# Designing a minibinder for a NUDIX hydrolase

The target is a NUDIX hydrolase from Hominifimenecus microfluidus.

Target sequence: MELLDKKGRTEAEFLASYDKNRYEKPSVAADIVVFSTVRATDKSESYQVLLVRRGGHPFLGQYALPGGFVEPDETVEDAVSRELREETGVTTGKGYRKVTPQLLNVYSKPDRDPRMRVMSLAYVAVVNAAEVKVKAGDDAAEAGWFRINMTRTAINRESGVITYHLELTREDICLSANLDYRRWYGVLTDNEEWTLHDSEGLAFDHAKIIAEAFKKWQRMT

Starting binder: MSIKEYLEEIFEEVKRLYDILLIEYSEYIDNKSGDDYDEILDIFKEMIREFRKIFRVLDRLIARV

This is the structural model for those sequences.
Amino acid sequence: MELLDKKGRTEAEFLASYDKNRYEKPSVAADIVVFSTVRATDKSESYQVLLVRRGGHPFLGQYALPGGFVEPDETVEDAVSRELREETGVTTGKGYRKVTPQLLNVYSKPDRDPRMRVMSLAYVAVVNAAEVKVKAGDDAAEAGWFRINMTRTAINRESGVITYHLELTREDICLSANLDYRRWYGVLTDNEEWTLHDSEGLAFDHAKIIAEAFKKWQRMT
Amino acid sequence: MSIKEYLEEIFEEVKRLYDILLIEYSEYIDNKSGDDYDEILDIFKEMIREFRKIFRVLDRLIARV
Repeated sequence: MELLDKKGRTEAEFLASYDKNRYEKPSVAADIVVFSTVRATDKSESYQVLLVRRGGHPFLGQYALPGGFVEPDETVEDAVSRELREETGVTTGKGYRKVTPQLLNVYSKPDRDPRMRVMSLAYVAVVNAAEVKVKAGDDAAEAGWFRINMTRTAINRESGVITYHLELTREDICLSANLDYRRWYGVLTDNEEWTLHDSEGLAFDHAKIIAEAFKKWQRMT
Repeated sequence: MSIKEYLEEIFEEVKRLYDILLIEYSEYIDNKSGDDYDEILDIFKEMIREFRKIFRVLDRLIARV
């Protein structure tokens, strides 16, 4: 089938002449919110998220979600599976008892990464903490579970905005953030918007990713 | 006022009521401590579905007048 365009080119001829570098391209990261539950001695449940301490700039020494850049020869789902296994030892799959990470959202604010234009495709996985190998085999041993505490601090009924304070704690480390949440009518599903006001100890906009994931997880239960 | 303008005003009022419903729903979820069947949660979800139906009907009517 040899359809020609207005310049008389076949598809092969068009593709051969195409300047794929005409525009700068954003890099794509896959970030993973890894949740687990912990039961206290009084049988109450608490929720925790896996974070990794950054060994380099930007945000050196701060905590981030496990993740990394998507390579040219893999899908984002392949990158998620690779990063999850590398950071936790957890394998993904479609079988019973296999973990299947789910797409949470795309985080595309232009300046979220101070190095360059980076878009994050964030995924969520719920795992059994006993099956995660964050301390064994790691060079740095800088990954750990942080207990999640998210508290509503304000409601503005006129604007429809709810304000939350997020705290993530592990031993003597306390990470925090303040965020606004809004939900309003959308044609397919409602619109939901998280706005990160400030964060302490968390890299990039990862506090926003964690807050959004946690509230969706709570709402589903 | 034209019929279209009246319908657009009705749409805005329904939006205001819906925003209130969404805040109350979010507050209820935030304060909930149970893990079993919750009839009130189901009623909130039903109310959300009914409001969304009203929006869809209003959009169709406004587009035609």

All structures and effects of edits described here are computed predictions, not measurements.

## Mutant 1: D19N, I20A, E27I

These edits fall in binder helix 1, whose original contacts are unknown because the starting design cannot be placed reliably on the target. The mutant is predicted to bind more tightly and becomes the running best.

Asn19 rests against target Trp184 and hydrogen-bonds to the Tyr185 backbone. Ile27 lies against target Arg152 and Ile155, while Ala20 has no lasting partner. A new polar anchor and a nonpolar contact plausibly settle the helix, though their contributions cannot be separated.

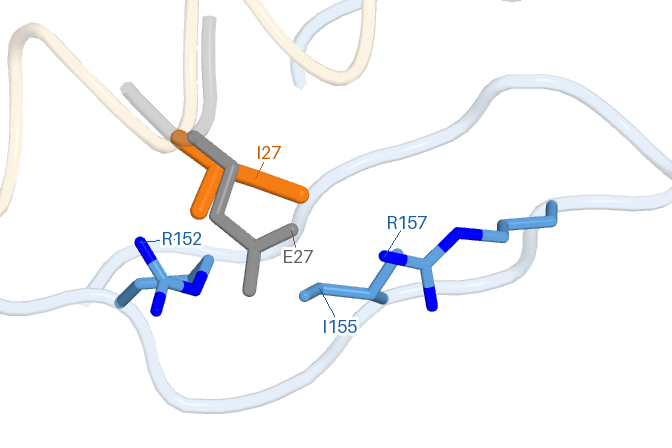
E27I beside target Arg152, Ile155 and Arg157, with the old side chain gray, the new one orange and target residues blue. These views use one predicted model apiece and draw its polar contacts as dashes; the text goes by what most predictions agree on, which may be fewer bonds.

## Mutant 2: F11H, K15A

Phe11 and Lys15, a turn apart in helix 1, both lean on target Tyr185. Predicted affinity is essentially unchanged, and neither edit is kept.

His11 preserves the contact, Ala15 loses it, and binder Arg52 now meets the same tyrosine. With several binder residues around that ring, one contact may be dispensable.

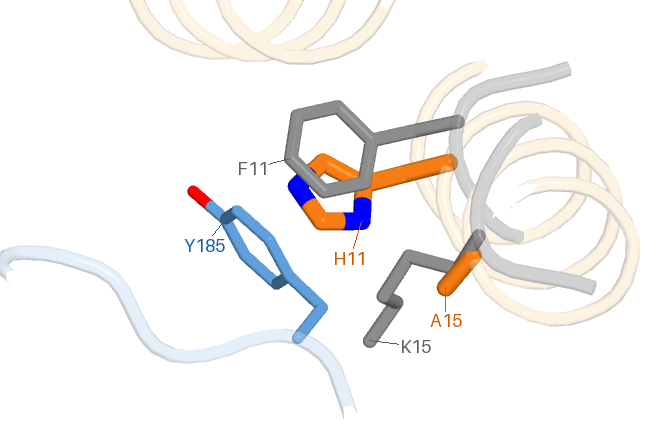
F11H and K15A beside target Tyr185.

## Mutant 3: I23L, S26D

In helix 1, Ile23 sits against target Arg157 and Gly160, while Ser26 only grazes target Ile162, Tyr164, Tyr181 and Lys215. The pair is expected to enhance affinity greatly, giving a new running best.

Leu23 keeps the old contacts and adds target Ile162. Asp26 forms salt bridges with target Arg183 and Arg219. Binder Ile27 gains a backbone hydrogen bond to target Arg152, while binder Ile29 loses its contact with target Arg219. A carboxylate between two arginines is an attractive explanation, but the leucine's fuller packing may matter too.

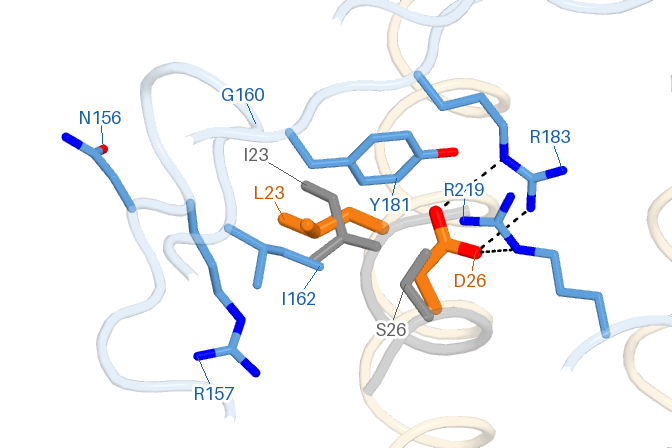
I23L and S26D with target Arg157, Gly160, Ile162, Arg183 and Arg219.

## Mutant 4: L22M, L23R, R52H

Leu22 contacts target Arg183, Trp184 and Asp190, and Leu23 covers the patch around target Ile162. From helix 2, Arg52 pairs with target Asp190 and hydrogen-bonds to the backbone of Gly186, Val187 and Leu188. Replacing all three is computed to be strongly unfavorable, so the running best stands.

No reliable binding mode remains. Arg23 would bring positive charge near target Arg157, and histidine is probably too short to reproduce Arg52's network. The effect of Met22 cannot be judged separately.

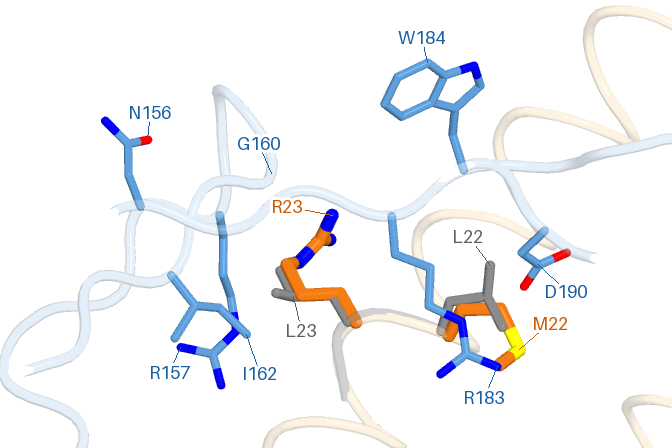
L23R and L22M with target Arg157, Ile162, Arg183, Trp184 and Asp190.

## Mutant 5: F11L, L23G, E24Q

Along helix 1, Phe11 touches target Tyr185, Leu23 contacts target Arg157, Gly160 and Ile162, and Glu24 forms a salt bridge with that arginine. This mutant is predicted to bind much more weakly and is dropped.

Leu11 loses the tyrosine, Gly23 only brushes target Ile162, and Gln24 scarcely reaches target Arg157. Binder Asp26 and Ile27 gain packing against target Lys215 and Arg152, respectively. That probably cannot offset losing both a hydrophobic anchor and a charge pair, and glycine may also destabilize the helix.

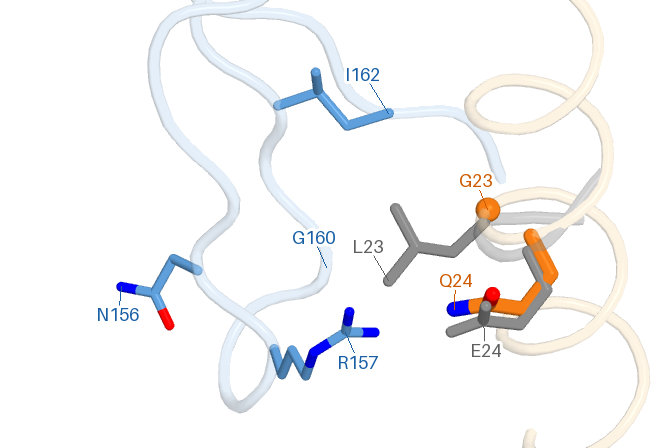
L23G and E24Q near target Arg157, Gly160 and Ile162.

## Mutant 6: Y6K, L22V

Tyr6, early in helix 1, has no persistent target contact, whereas Leu22 reaches target Arg183, Trp184 and Asp190. The edits are expected to reduce affinity and are not retained.

Lys6 also stays clear of the target. Val22 keeps only target Arg183, although binder Ile29 regains target Arg219. The shorter valine probably underfills its site, but an indirect effect of Y6K remains possible.

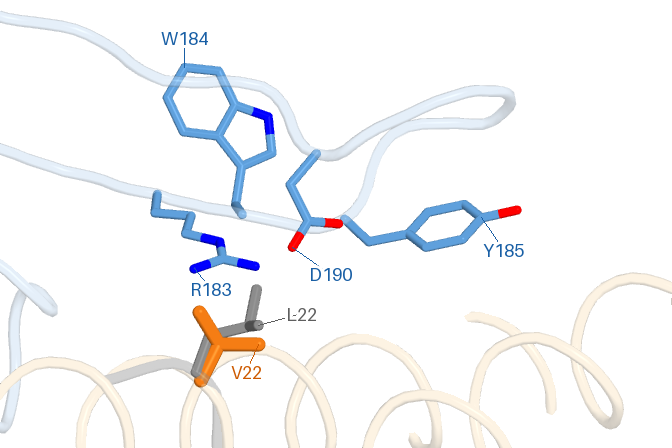
L22V with target Arg183, Trp184, Tyr185 and Asp190.

## Mutant 7: D26R, I27E, D59W

In helix 1, Asp26 bridges target Arg183 and Arg219, and Ile27 contacts target Ile155 and, through its backbone, Arg152. Asp59 in helix 2 skims target Tyr185. A large loss of affinity is predicted, and the mutant is set aside.

The binder can no longer be positioned with confidence. Arg26 would face two like charges, the most obvious suspect. Glu27 also gives up a nonpolar side chain, and Trp59 adds bulk of unknown consequence.

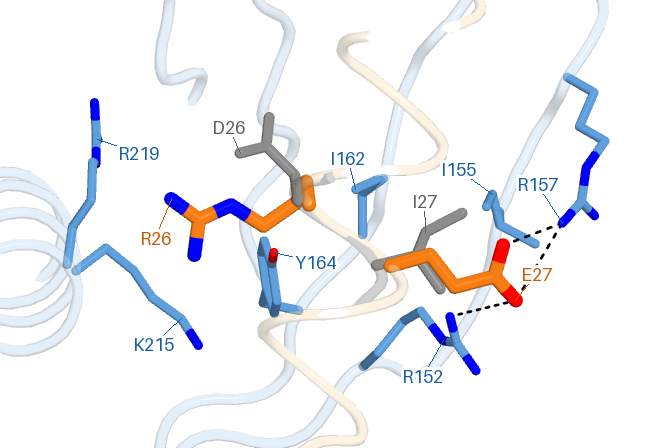
D26R and I27E with target Arg152, Ile155, Lys215 and Arg219.

## Mutant 8: D36N, K45R, F55L

Asp36 in the binder's loop and Lys45 in helix 2 have no stable target partners, while Phe55 in helix 2 rests on target Tyr185. The combination is computed to be neutral, leaving the running best in place.

Asn36 remains free and Arg45 just brushes target Arg219. Leu55 holds the tyrosine contact, though binder Phe11 loses its own. An aromatic ring seems unnecessary at position 55.

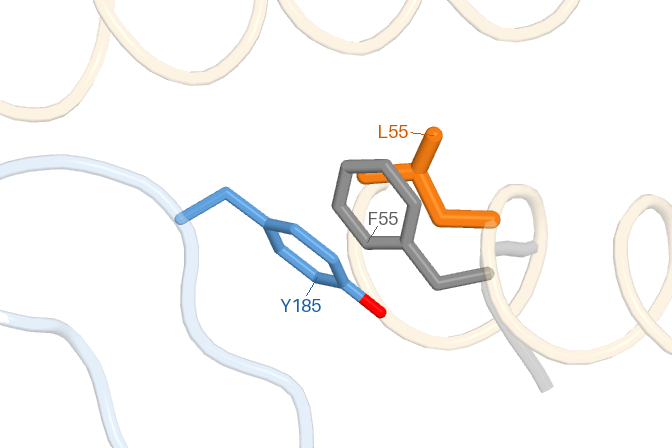
F55L beside target Tyr185.

## Mutant 9: I27F, D30H, R52Y

Ile27 contacts target Arg152 and Ile155. A turn along helix 1, Asp30 forms salt bridges with target Arg152 and Lys215, and both touches and hydrogen-bonds to Tyr164. Arg52 ties helix 2 to target Asp190 and the neighboring loop backbone. These edits are expected to reduce affinity sharply, and none is kept.

The model yields no dependable pose. Removing the charges at 30 and 52 probably dismantles two polar networks at once, and Phe27 may crowd its site.

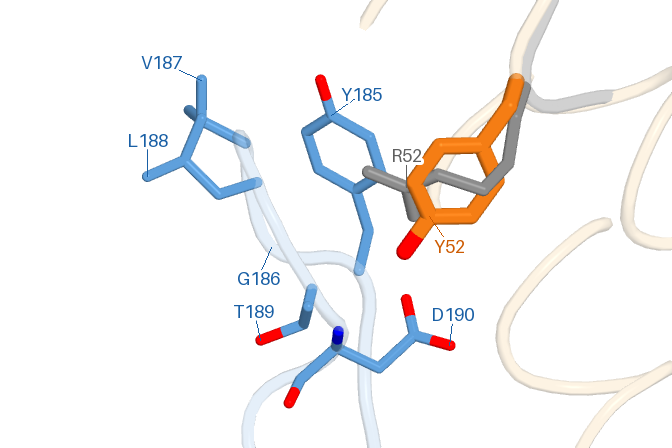
R52Y laid onto the earlier design's pose, beside the target loop from Tyr185 to Asp190.

## Mutant 10: E46Q, F55L

Both positions are in helix 2, where Glu46 makes no regular target contact and Phe55 meets target Tyr185. The mutant is predicted to bind about as well as the running best and does not replace it.

Gln46 stays off the interface. Leu55 again keeps the tyrosine while binder Phe11 lets go, supporting the idea that this packing is adaptable.

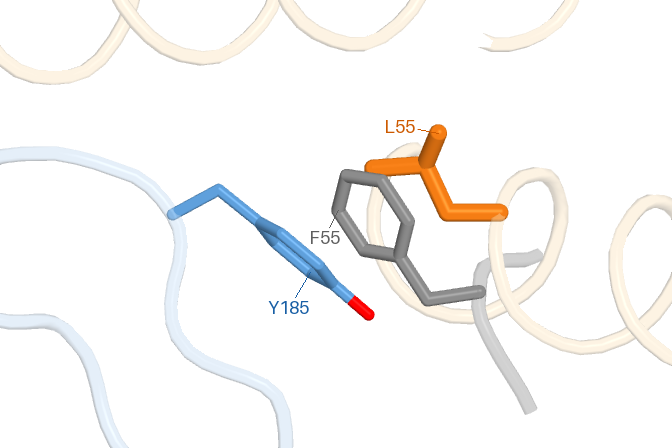
F55L next to target Tyr185.

## Mutant 11: I29F, N31E, D59E

Late in helix 1, Ile29 and Asn31 make only glancing contacts with target Lys215 and Arg152, respectively. Asp59 in helix 2 is similarly marginal against target Tyr185. The edits are computed to be favorable, and all three enter the running best.

Phe29 lies against Gln218 and Arg219 on a target helix, and Glu31 forms a salt bridge with target Arg152. Glu59 has no consistent partner, and binder Arg52 loses its hydrogen bond to target Leu188. The broader ring and extra charge pair are the likely contributors, though neither is tested alone.

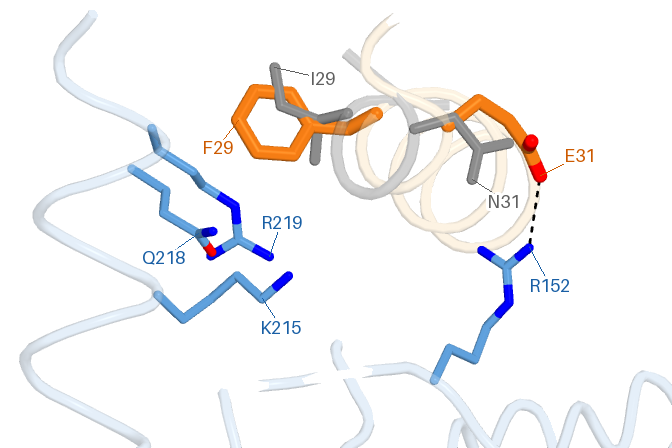
I29F and N31E with target Arg152, Lys215, Gln218 and Arg219.

## Mutant 12: Y6K, K15A, L22V

In helix 1, Tyr6 is off the interface, Lys15 touches target Tyr185, and Leu22 meets target Arg183, Trp184 and Asp190. Weaker binding is predicted, so the running best is unchanged.

Lys6 and Ala15 make no lasting contacts, and Val22 again retains only target Arg183. Binder Arg52 recovers its bond to target Leu188. Since K15A was tolerated in mutant 2, suspicion falls on the shortened side chain at 22, although Y6K accompanies it both times.

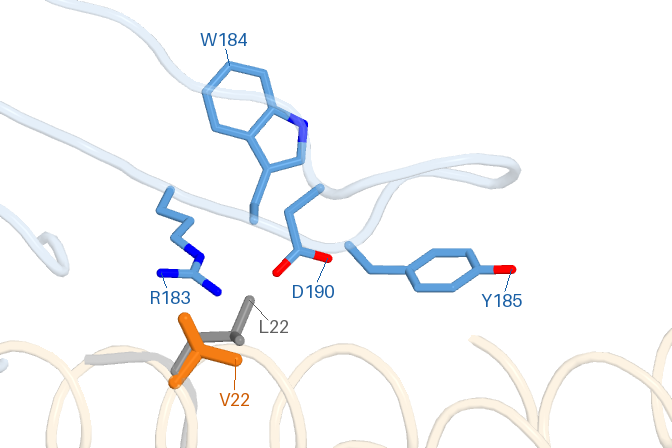
L22V beside target Arg183, Trp184, Tyr185 and Asp190.

## Mutant 13: E12A, R49A

Neither Glu12 in helix 1 nor Arg49 in helix 2 holds a contact with the target. Trimming both is expected to leave affinity about the same, and the edits are not adopted.

The alanines make no contacts either, suggesting that these charges contribute little to the interface.

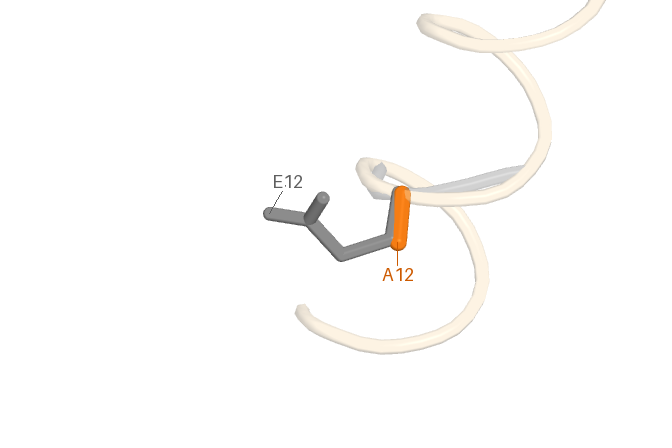
E12A, with no target residue close enough to be drawn.

## Mutant 14: K32P, D36N

In the binder's loop, Lys32 grazes target Gln218 and Asp36 has no fixed partner. The computed effect is negligible, and the running best stays.

Neither new residue engages the target, while binder Glu31 adds packing against target Arg152. The loop appears peripheral enough to accept even proline.

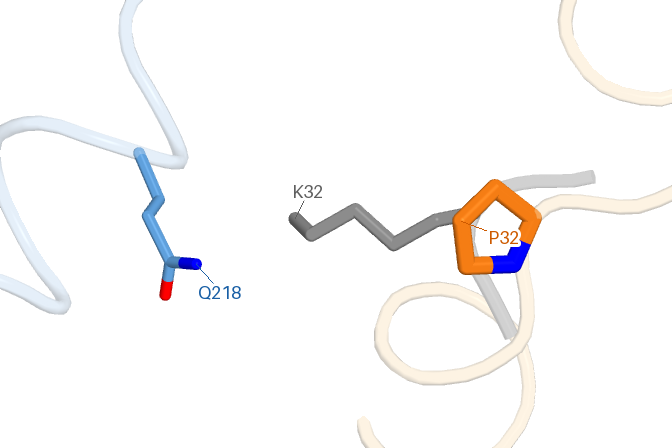
K32P near target Gln218.

## Mutant 15: L22I, E59R

Leu22 in helix 1 contacts target Arg183, Trp184 and Asp190, while Glu59 in helix 2 is unengaged. No appreciable change in affinity is predicted, and neither edit is carried forward.

Ile22 loses target Asp190 but, unlike valine, keeps Trp184, hinting that the tryptophan contact matters more. Arg59 hydrogen-bonds to target Tyr185 and binder Arg52 regains target Leu188, so these gains could also mask a small cost.

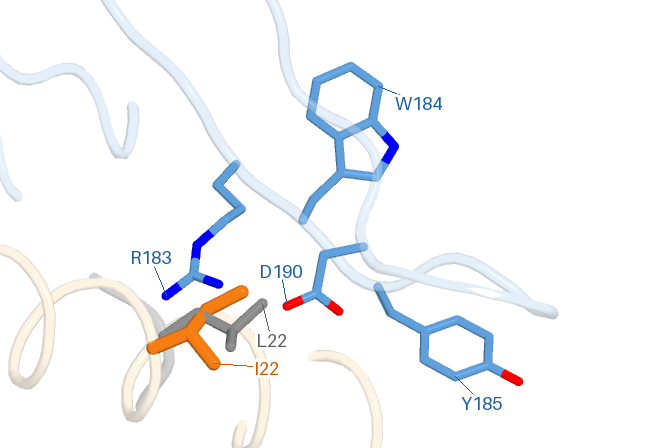
L22I with target Arg183, Trp184, Tyr185 and Asp190.

## The final design

The best design overall is mutant 11, carrying D19N, I20A, I23L, S26D, E27I, I29F, N31E and D59E. It has a confidently modelled interface and is predicted to bind far more tightly than the starting binder.

Final sequence: MSIKEYLEEIFEEVKRLYNALLLEYDIYFDEKSGDDYDEILDIFKEMIREFRKIFRVLERLIARV

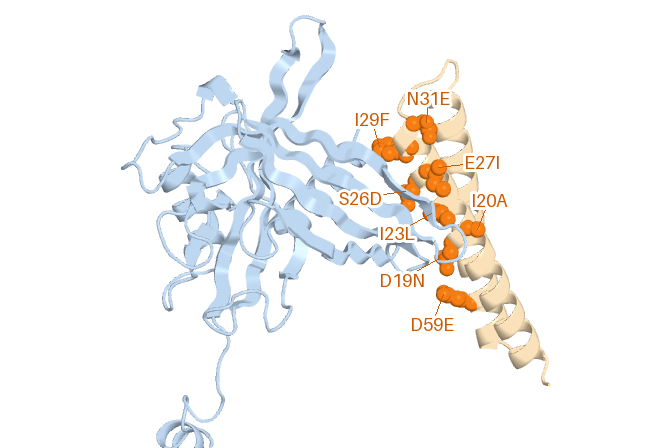
The final complex, with the target pale blue, the binder pale orange and side chains that differ from the start as orange spheres.

## What this target wants

The predictions favor an acidic stretch of binder helix 1 facing the target's basic residues: Glu24 at Arg157, Asp26 at Arg183 and Arg219, Asp30 at Arg152 and Lys215, and Glu31 at Arg152. Nonpolar side chains belong alongside them, with leucine or isoleucine at 22 reaching target Trp184, Leu23 on target Ile162, Ile27 on target Ile155, and Phe29 against target Gln218 and Arg219.

The target loop from Tyr185 to Asp190 calls for hydrogen-bonding partners. Binder Asn19 and Arg52 engage its backbone, while binder Tyr18 and Arg52 hold Asp190. Packing around Tyr185 from binder positions 11, 15 and 55 looks more forgiving, and binder positions 12, 32, 36, 45, 46, 49 and 59 tolerate the changes tried.

The predictions argue against positive charge at binder positions 23 or 26, smaller side chains at 22 or 23, and giving up Glu24, Ile27, Asp30 or Arg52. Each warning is an inference from edits made in combination.